The starting design was a 113-residue nanobody directed at an (S)-ureidoglycine aminohydrolase cupin domain-containing protein from Actinomycetota, and it had no dependable modelled position on that target. All structures and binding effects here were predicted from computer-generated interfaces, and none was measured.

Target sequence: MSLIQFQDLKDMSAAVDVPIPDSNTHVRMHRLHTWDNGTSVMIVDFPPGWSRPFSGSYVCAEEFLVFEGELHMSGDVIVAGDHTWVPPNSLREGAFTPNGAHALAWFYGAPDWVRSIDEVGKISQIRTHINDVDSGPIRHEGANGIVGKTLKVSPGEYHVEQKCEIINIIERTWSLHSPGEVLNLSGQEIVRFSE

Starting nanobody: EVQLVESGGGVVQPGGSLRLSCVASRIDVSYRYMAWYRQTPGNQRDWLATILDDDSTEYADSVKGRFTVSRDNAKNTVYLQMNSLRPEDTALYYCRDYNKRYWGQGTLVTVSS

Computed backbone of the complex, before any changes:
Amino acid sequence: MSLIQFQDLKDMSAAVDVPIPDSNTHVRMHRLHTWDNGTSVMIVDFPPGWSRPFSGSYVCAEEFLVFEGELHMSGDVIVAGDHTWVPPNSLREGAFTPNGAHALAWFYGAPDWVRSIDEVGKISQIRTHINDVDSGPIRHEGANGIVGKTLKVSPGEYHVEQKCEIINIIERTWSLHSPGEVLNLSGQEIVRFSE
Amino acid sequence: EVQLVESGGGVVQPGGSLRLSCVASRIDVSYRYMAWYRQTPGNQRDWLATILDDDSTEYADSVKGRFTVSRDNAKNTVYLQMNSLRPEDTALYYCRDYNKRYWGQGTLVTVSS
Repeated sequence: MSLIQFQDLKDMSAAVDVPIPDSNTHVRMHRLHTWDNGTSVMIVDFPPGWSRPFSGSYVCAEEFLVFEGELHMSGDVIVAGDHTWVPPNSLREGAFTPNGAHALAWFYGAPDWVRSIDEVGKISQIRTHINDVDSGPIRHEGANGIVGKTLKVSPGEYHVEQKCEIINIIERTWSLHSPGEVLNLSGQEIVRFSE
Repeated sequence: EVQLVESGGGVVQPGGSLRLSCVASRIDVSYRYMAWYRQTPGNQRDWLATILDDDSTEYADSVKGRFTVSRDNAKNTVYLQMNSLRPEDTALYYCRDYNKRYWGQGTLVTVSS
């Protein structure tokens, strides 16, 4: 079996309300998959006016791609097409979205929120707009000691050599694929490995 | 405010070598992810090489064994040593800081006989 799972990222029919610690309201969340190593991927819809005005961190790493709207976090504006890598225990300053935001997010473990952070100021979020790069790593293999990688890929044949995700930026789809598949990619895809 | 300035591009024959430099201001290149990309007409930026915060390096398959990324923290500079150059290496070469979206303006490399 080459295709394991498929999701239209605009389809939130399976989403549930989830409280976010220290935020003013719930987000809508649809968990797509969980790997044996504890990594999980989900769609998150932030409603207009959502905010978390407190500084803190997650103990786990997070990776997310905003595909619609915008999210303000740590003094930055994160727009549609922005990919963000947040290493473990990285400081997150106030976050909010006046108009709402829609993202695909990966948590590399339990997203345990803590307000205090012992390692202040050294750990930076890494941000790449997917249209600034036609090929190559967006999140490098093994970054900050966390398994996996995220790649922007060139058009053409792609030979799936290990279990991976394909995100089509234009069609706004997510899919999970087994090794041995040969795909024809348009150049609008991100390929991810969580293990 | 942050600036990355690439230099060292030029015209070279196939099989030749060039060394590109990327001088940073208002950021410290030490302990940062710094990378080289290249772009041909048609707005394609292809990743070539990255030097990570611990000085480990990664390379695209197309340049592995021919290109070497390094840094000199005292000069706040990142280098790309390019050997065994081929006509398909002709491109505008960019340096990048992975903390947020800092890019340089590029330096042109032309490999022609």

Residues are numbered sequentially along each chain, without an antibody numbering scheme. Every swap was made in the binder and judged against the parent, the best design up to that round.

## Round 1: position 98

The predicted effect of Y to D at position 98, in CDR3, was a reduction in binding. The swap traded an aromatic ring for a short acid, but neither design docked reliably, so contacts could not explain the result.

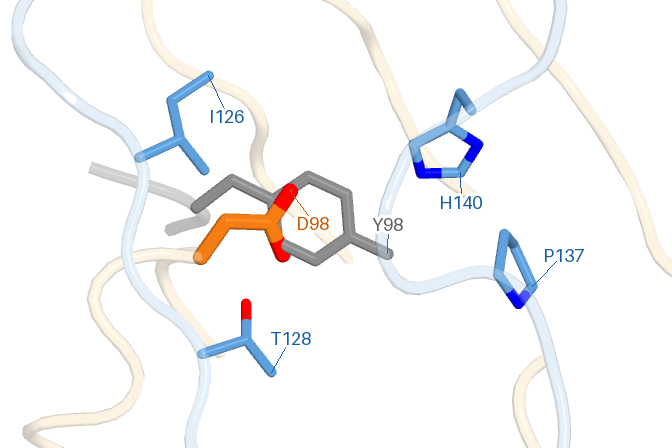
Y to D at position 98 is shown with target I126, T128, P137 and H140, with the old side chain gray, the new one orange and target residues blue. Throughout, dashed lines are the polar contacts of just the one model drawn; the text counts only contacts that most of the models share.

## Round 2: position 101

Following R to D at position 101, predicted affinity decreased. This reversed a charge in CDR3, and the binder's placement remained uncertain.

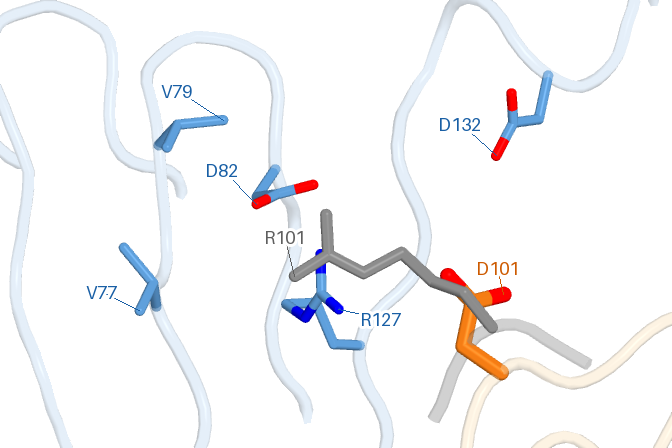
R to D at position 101 is shown with target V77, V79, D82, R127 and D132.

## Round 3: position 50

Carrying T to Q at position 50, the binder was predicted to bind worse than the parent. The longer polar side chain in CDR2 brought no settled pose.

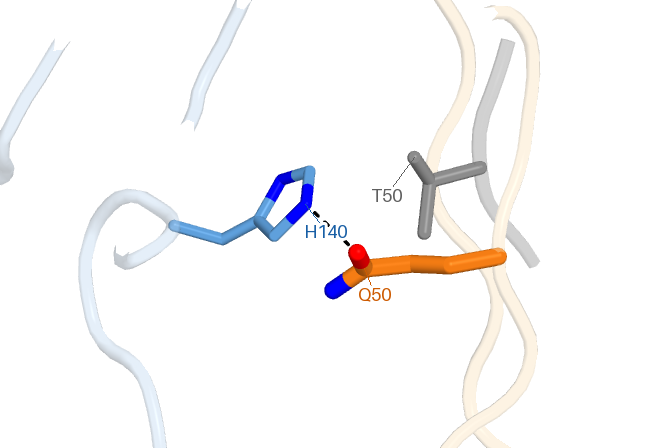
T to Q at position 50 is shown with target H140.

## Round 4: positions 31 and 98

With Y to T at both positions 31 and 98, the modelled hold loosened. CDR1 and CDR3 each lost a ring, and neither loss could be singled out.

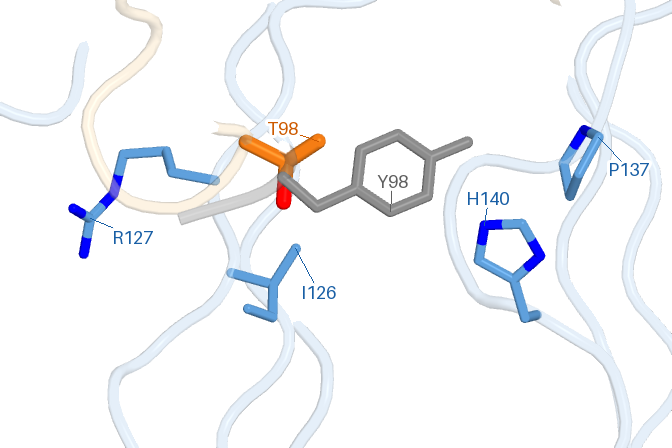
Y to T at position 98 is shown with target I126, R127, P137 and H140.

## Round 5: position 98

The variant with Y to N at position 98 was expected to bind less tightly. A neutral amide, like the acid before it, left the docking unresolved.

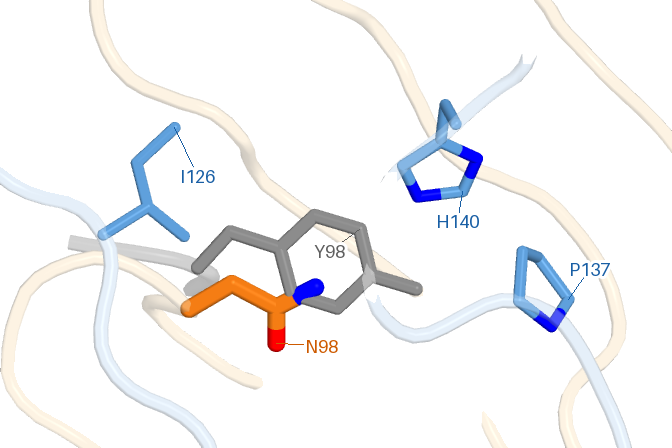
Y to N at position 98 is shown with target I126, P137 and H140.

## Round 6: positions 96 and 100

The computed effect of R to D at position 96 with K to E at position 100 was a reduction in binding. Two positive charges in CDR3 became negative, again without a trustworthy interface to interpret.

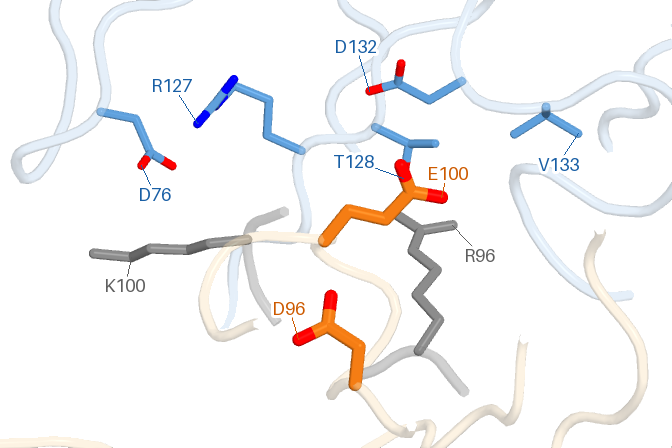
R to D at position 96 and K to E at position 100 are shown with target D76, R127, T128, D132 and V133.

## Round 7: position 33

Following Y to W at position 33, predicted affinity increased greatly. The binder now took a defined position, with this CDR1 tryptophan lying against target W85, I126, R139, H140 and A143. The broad indole probably covered these aromatic and aliphatic surfaces more fully than tyrosine could. This design became the parent.

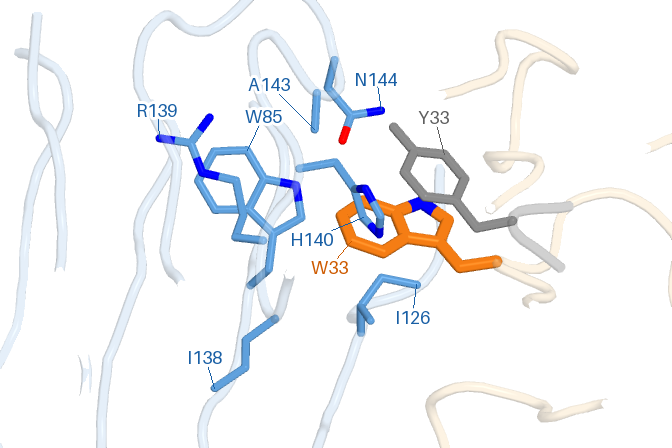
Y to W at position 33 is shown with target W85, I126, I138, R139, H140, A143 and N144.

## Round 8: position 58

Carrying E to R at position 58, the binder was predicted to bind better. Both CDR2 side chains rested against target H140 and hydrogen-bonded to the backbone of E141, although arginine gave up glutamate's hydrogen bond to H140. Binder Y98 also shifted, trading its packing against target H140 for contact with I138 and a hydrogen bond to the P137 backbone. That shift, or a positive charge near the acidic E141, may have accounted for the gain. R58 was carried forward.

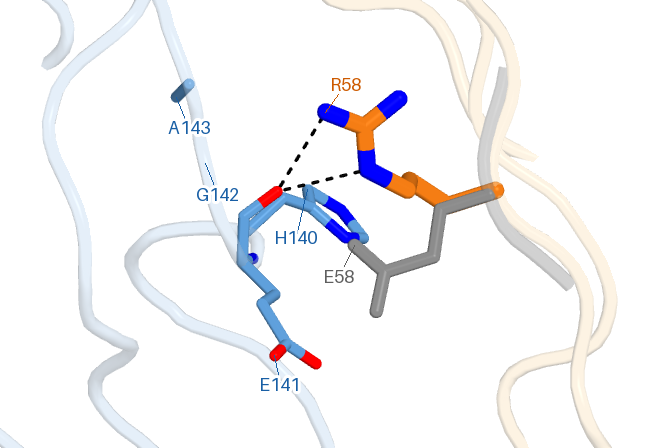
E to R at position 58 is shown with target H140, E141, G142 and A143.

## Round 9: position 98

With Y to E at position 98, the modelled hold loosened. Tyrosine had touched target I126 and I138 and hydrogen-bonded to H140 and the P137 backbone. Glutamate made only a backbone hydrogen bond to target T128, apparently too little to replace them in this parent.

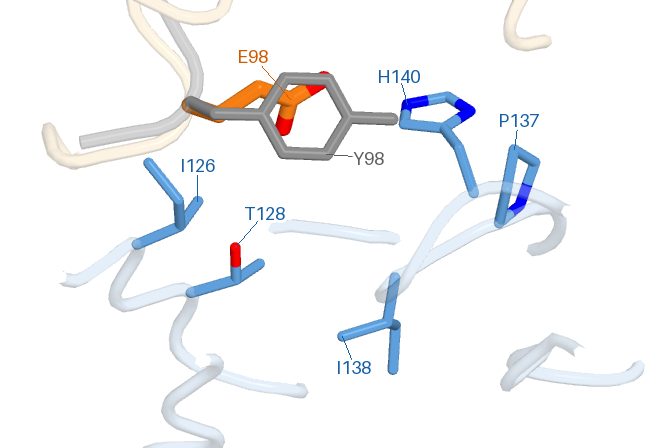
Y to E at position 98 is shown with target I126, T128, P137, I138 and H140.

## Round 10: position 52

The variant with L to Y at position 52 was expected to bind far less tightly. The CDR2 leucine had nestled against target H140 and A143, whereas with tyrosine the binder no longer docked reliably. The ring may have been too bulky for that space.

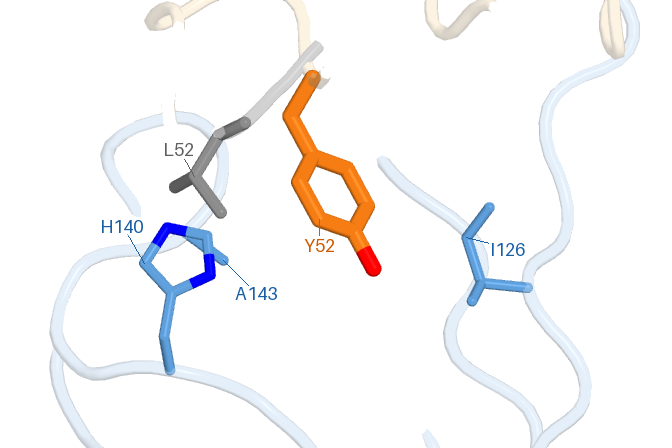
L to Y at position 52 is shown with target I126, H140 and A143.

## Round 11: positions 52 and 58

The predicted effect of L to S at position 52 with R to N at position 58 was a large reduction in binding. Serine only grazed target H140 and lost A143. Asparagine stayed against H140 but lost the bond to the E141 backbone, and binder Y98 left target I138. Both shorter side chains plausibly contributed, in unknown shares.

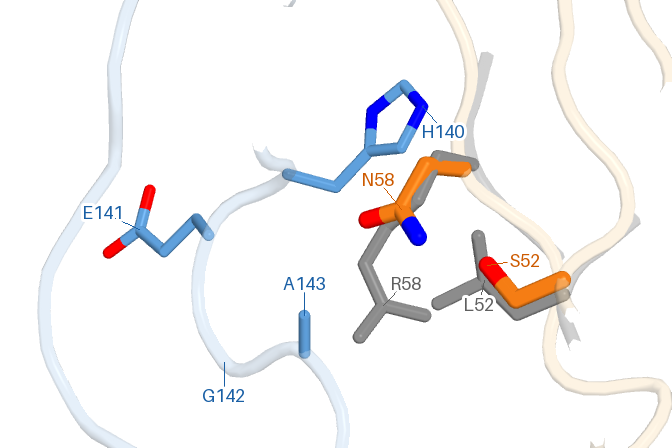
L to S at position 52 and R to N at position 58 are shown with target H140, E141, G142 and A143.

## Round 12: positions 98 and 101

Following Y to E at position 98 with R to N at position 101, predicted affinity increased. Glutamate gave up tyrosine's contacts with target I126, P137 and I138, but this time lay against H140 and hydrogen-bonded to it. Asparagine replaced arginine's salt bridge to target D132 with a hydrogen bond and lost contact with H129, while binder N99 settled against target I126.

Since E98 alone had fared worse, N101 seemed to let CDR3 sit differently, though it was never tried by itself. Both swaps entered the parent.

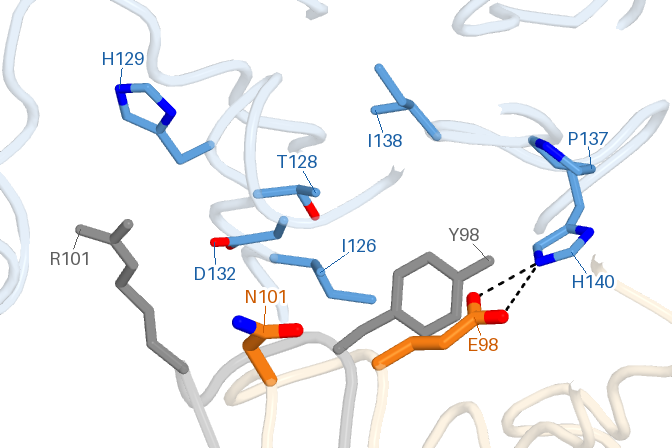
Y to E at position 98 and R to N at position 101 are shown with target I126, T128, H129, D132, P137, I138 and H140.

## Round 13: positions 33 and 101

Carrying W to Y at position 33 and N to R at position 101, the binder was predicted to bind far worse. Tyrosine kept target I126 and H140 and hydrogen-bonded to N144, but lost W85, R139 and A143. R101 left target D132 to pair with D82, and binder R96 paired with D132 instead. Binder E98 lost target H140, and binder Q44 lost its hydrogen bond to target S154. The new salt bridges evidently did not offset the combined disruption.

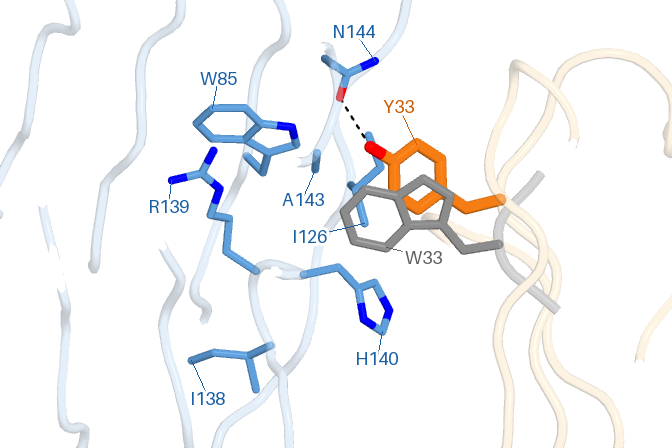
W to Y at position 33 is shown with target W85, I126, I138, R139, H140, A143 and N144.

## Round 14: position 33

With W to N at position 33, the modelled hold loosened. The small amide merely brushed target I126 and H140, and the hydrogen bonds from binder Q44 to target S154 and binder D53 to target N144 disappeared. This suggested that tryptophan also steadied distant parts of the interface.

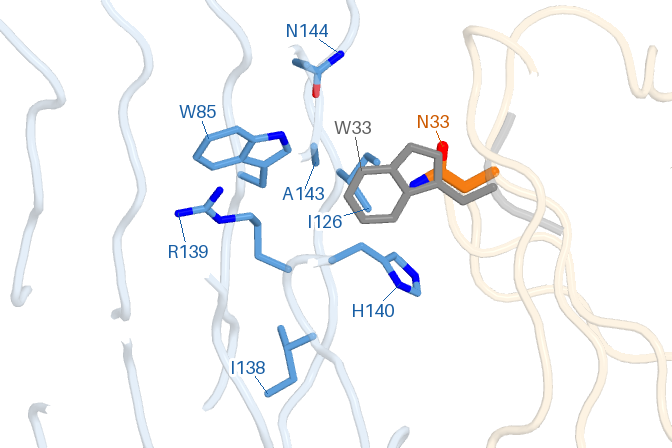
W to N at position 33 is shown with target W85, I126, I138, R139, H140, A143 and N144.

## Round 15: position 101

The variant with N to Y at position 101 was expected to bind far less tightly. Asparagine had touched and hydrogen-bonded to target D132, while tyrosine found no lasting partner. A compact amide apparently suited this acid better than a long, rigid ring.

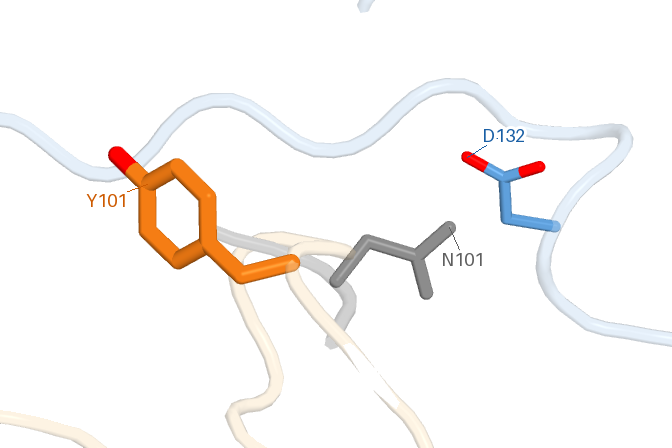
N to Y at position 101 is shown with target D132.

## Round 16: positions 31 and 100

The computed effect of Y to G at position 31 with K to R at position 100 was an improvement in binding. Glycine gave up only a faint contact with target K122. Lysine had scarcely reached target D76, whereas arginine, with its broad guanidinium group, formed a salt bridge to it. That was a plausible source of the gain, but neither swap was isolated, and both were carried forward.

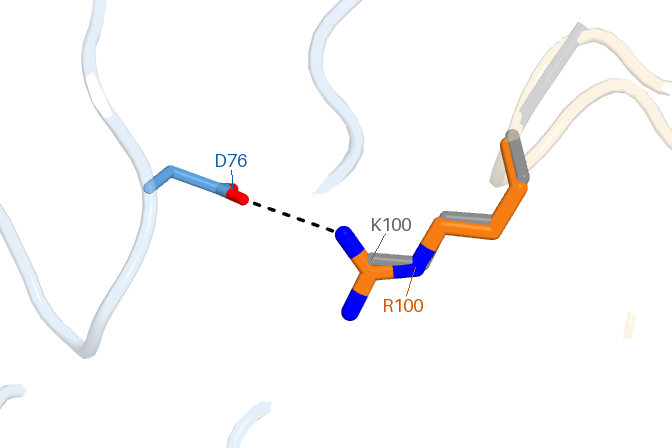
K to R at position 100 is shown with target D76.

## Round 17: position 96

Following R to G at position 96, predicted affinity decreased sharply. Arginine had only skimmed target T128, D132 and V133, and glycine made no persistent contact. Such light contacts did not explain so large a loss; R96 may have supported the shape of CDR3 or complemented nearby acids.

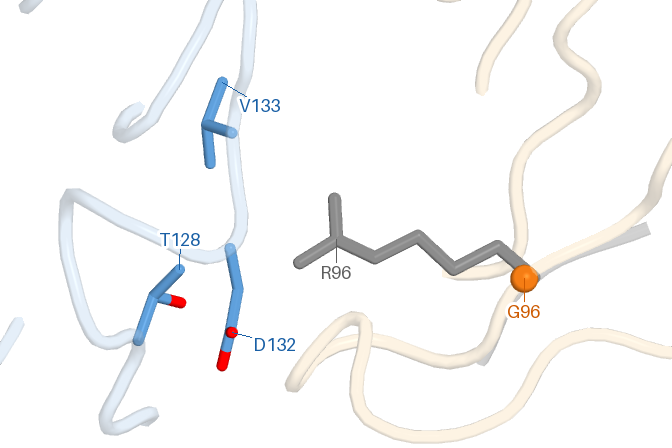
R to G at position 96 is shown with target T128, D132 and V133.

## Round 18: position 58

Carrying R to W at position 58, the binder was predicted to bind far worse. Arginine had lain against target H140 and bonded to the E141 backbone, while tryptophan left the binder without a reliable pose. The rigid indole probably could not follow the same path along this loop.

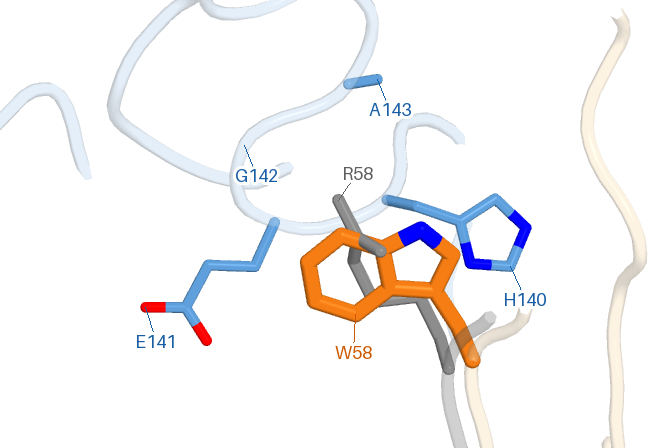
R to W at position 58 is shown with target H140, E141, G142 and A143.

## The final design and the target's preferences

The best design came from round 16 and carried G31, W33, R58, E98, R100 and N101. It had a confidently modelled interface and was predicted to bind far better than the start.

Final nanobody: EVQLVESGGGVVQPGGSLRLSCVASRIDVSGRWMAWYRQTPGNQRDWLATILDDDSTRYADSVKGRFTVSRDNAKNTVYLQMNSLRPEDTALYYCRDENRNYWGQGTLVTVSS

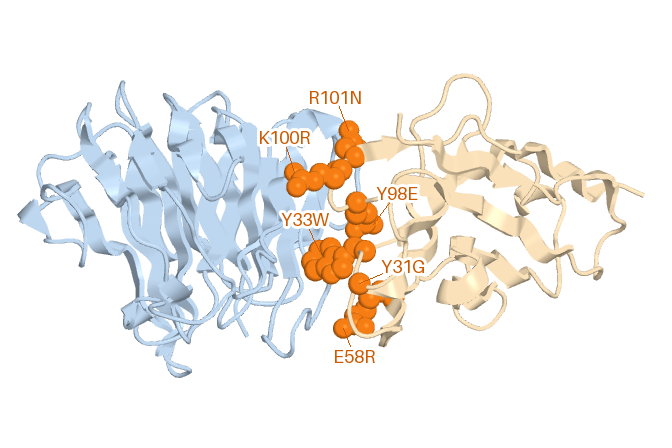
The final complex is shown with the target pale blue, the binder pale orange and side chains that differ from the start as orange spheres.

The predictions favored an interface centered on the target loop around H140, which was touched by binder W33, W47, T50, L52, R58 and E98. They called for tryptophan at position 33, reaching across to target W85 and I126, a medium-sized aliphatic leucine at 52, and a long, flexible arginine at 58 to meet the target's E141 backbone.

In CDR3, they favored keeping R96, pairing E98 with a compact N101 beside target D132, and placing arginine at 100 near target D76, though that swap came only alongside G31. Framework Q44 and R45 added contacts with target D134, including a salt bridge from R45, but were never varied.

The predictions argued against shrinking position 33, putting aromatic rings at 52, 58 or 101, shortening 52 and 58 together, removing the side chain at 96, or replacing Y98 without the accompanying swap at 101.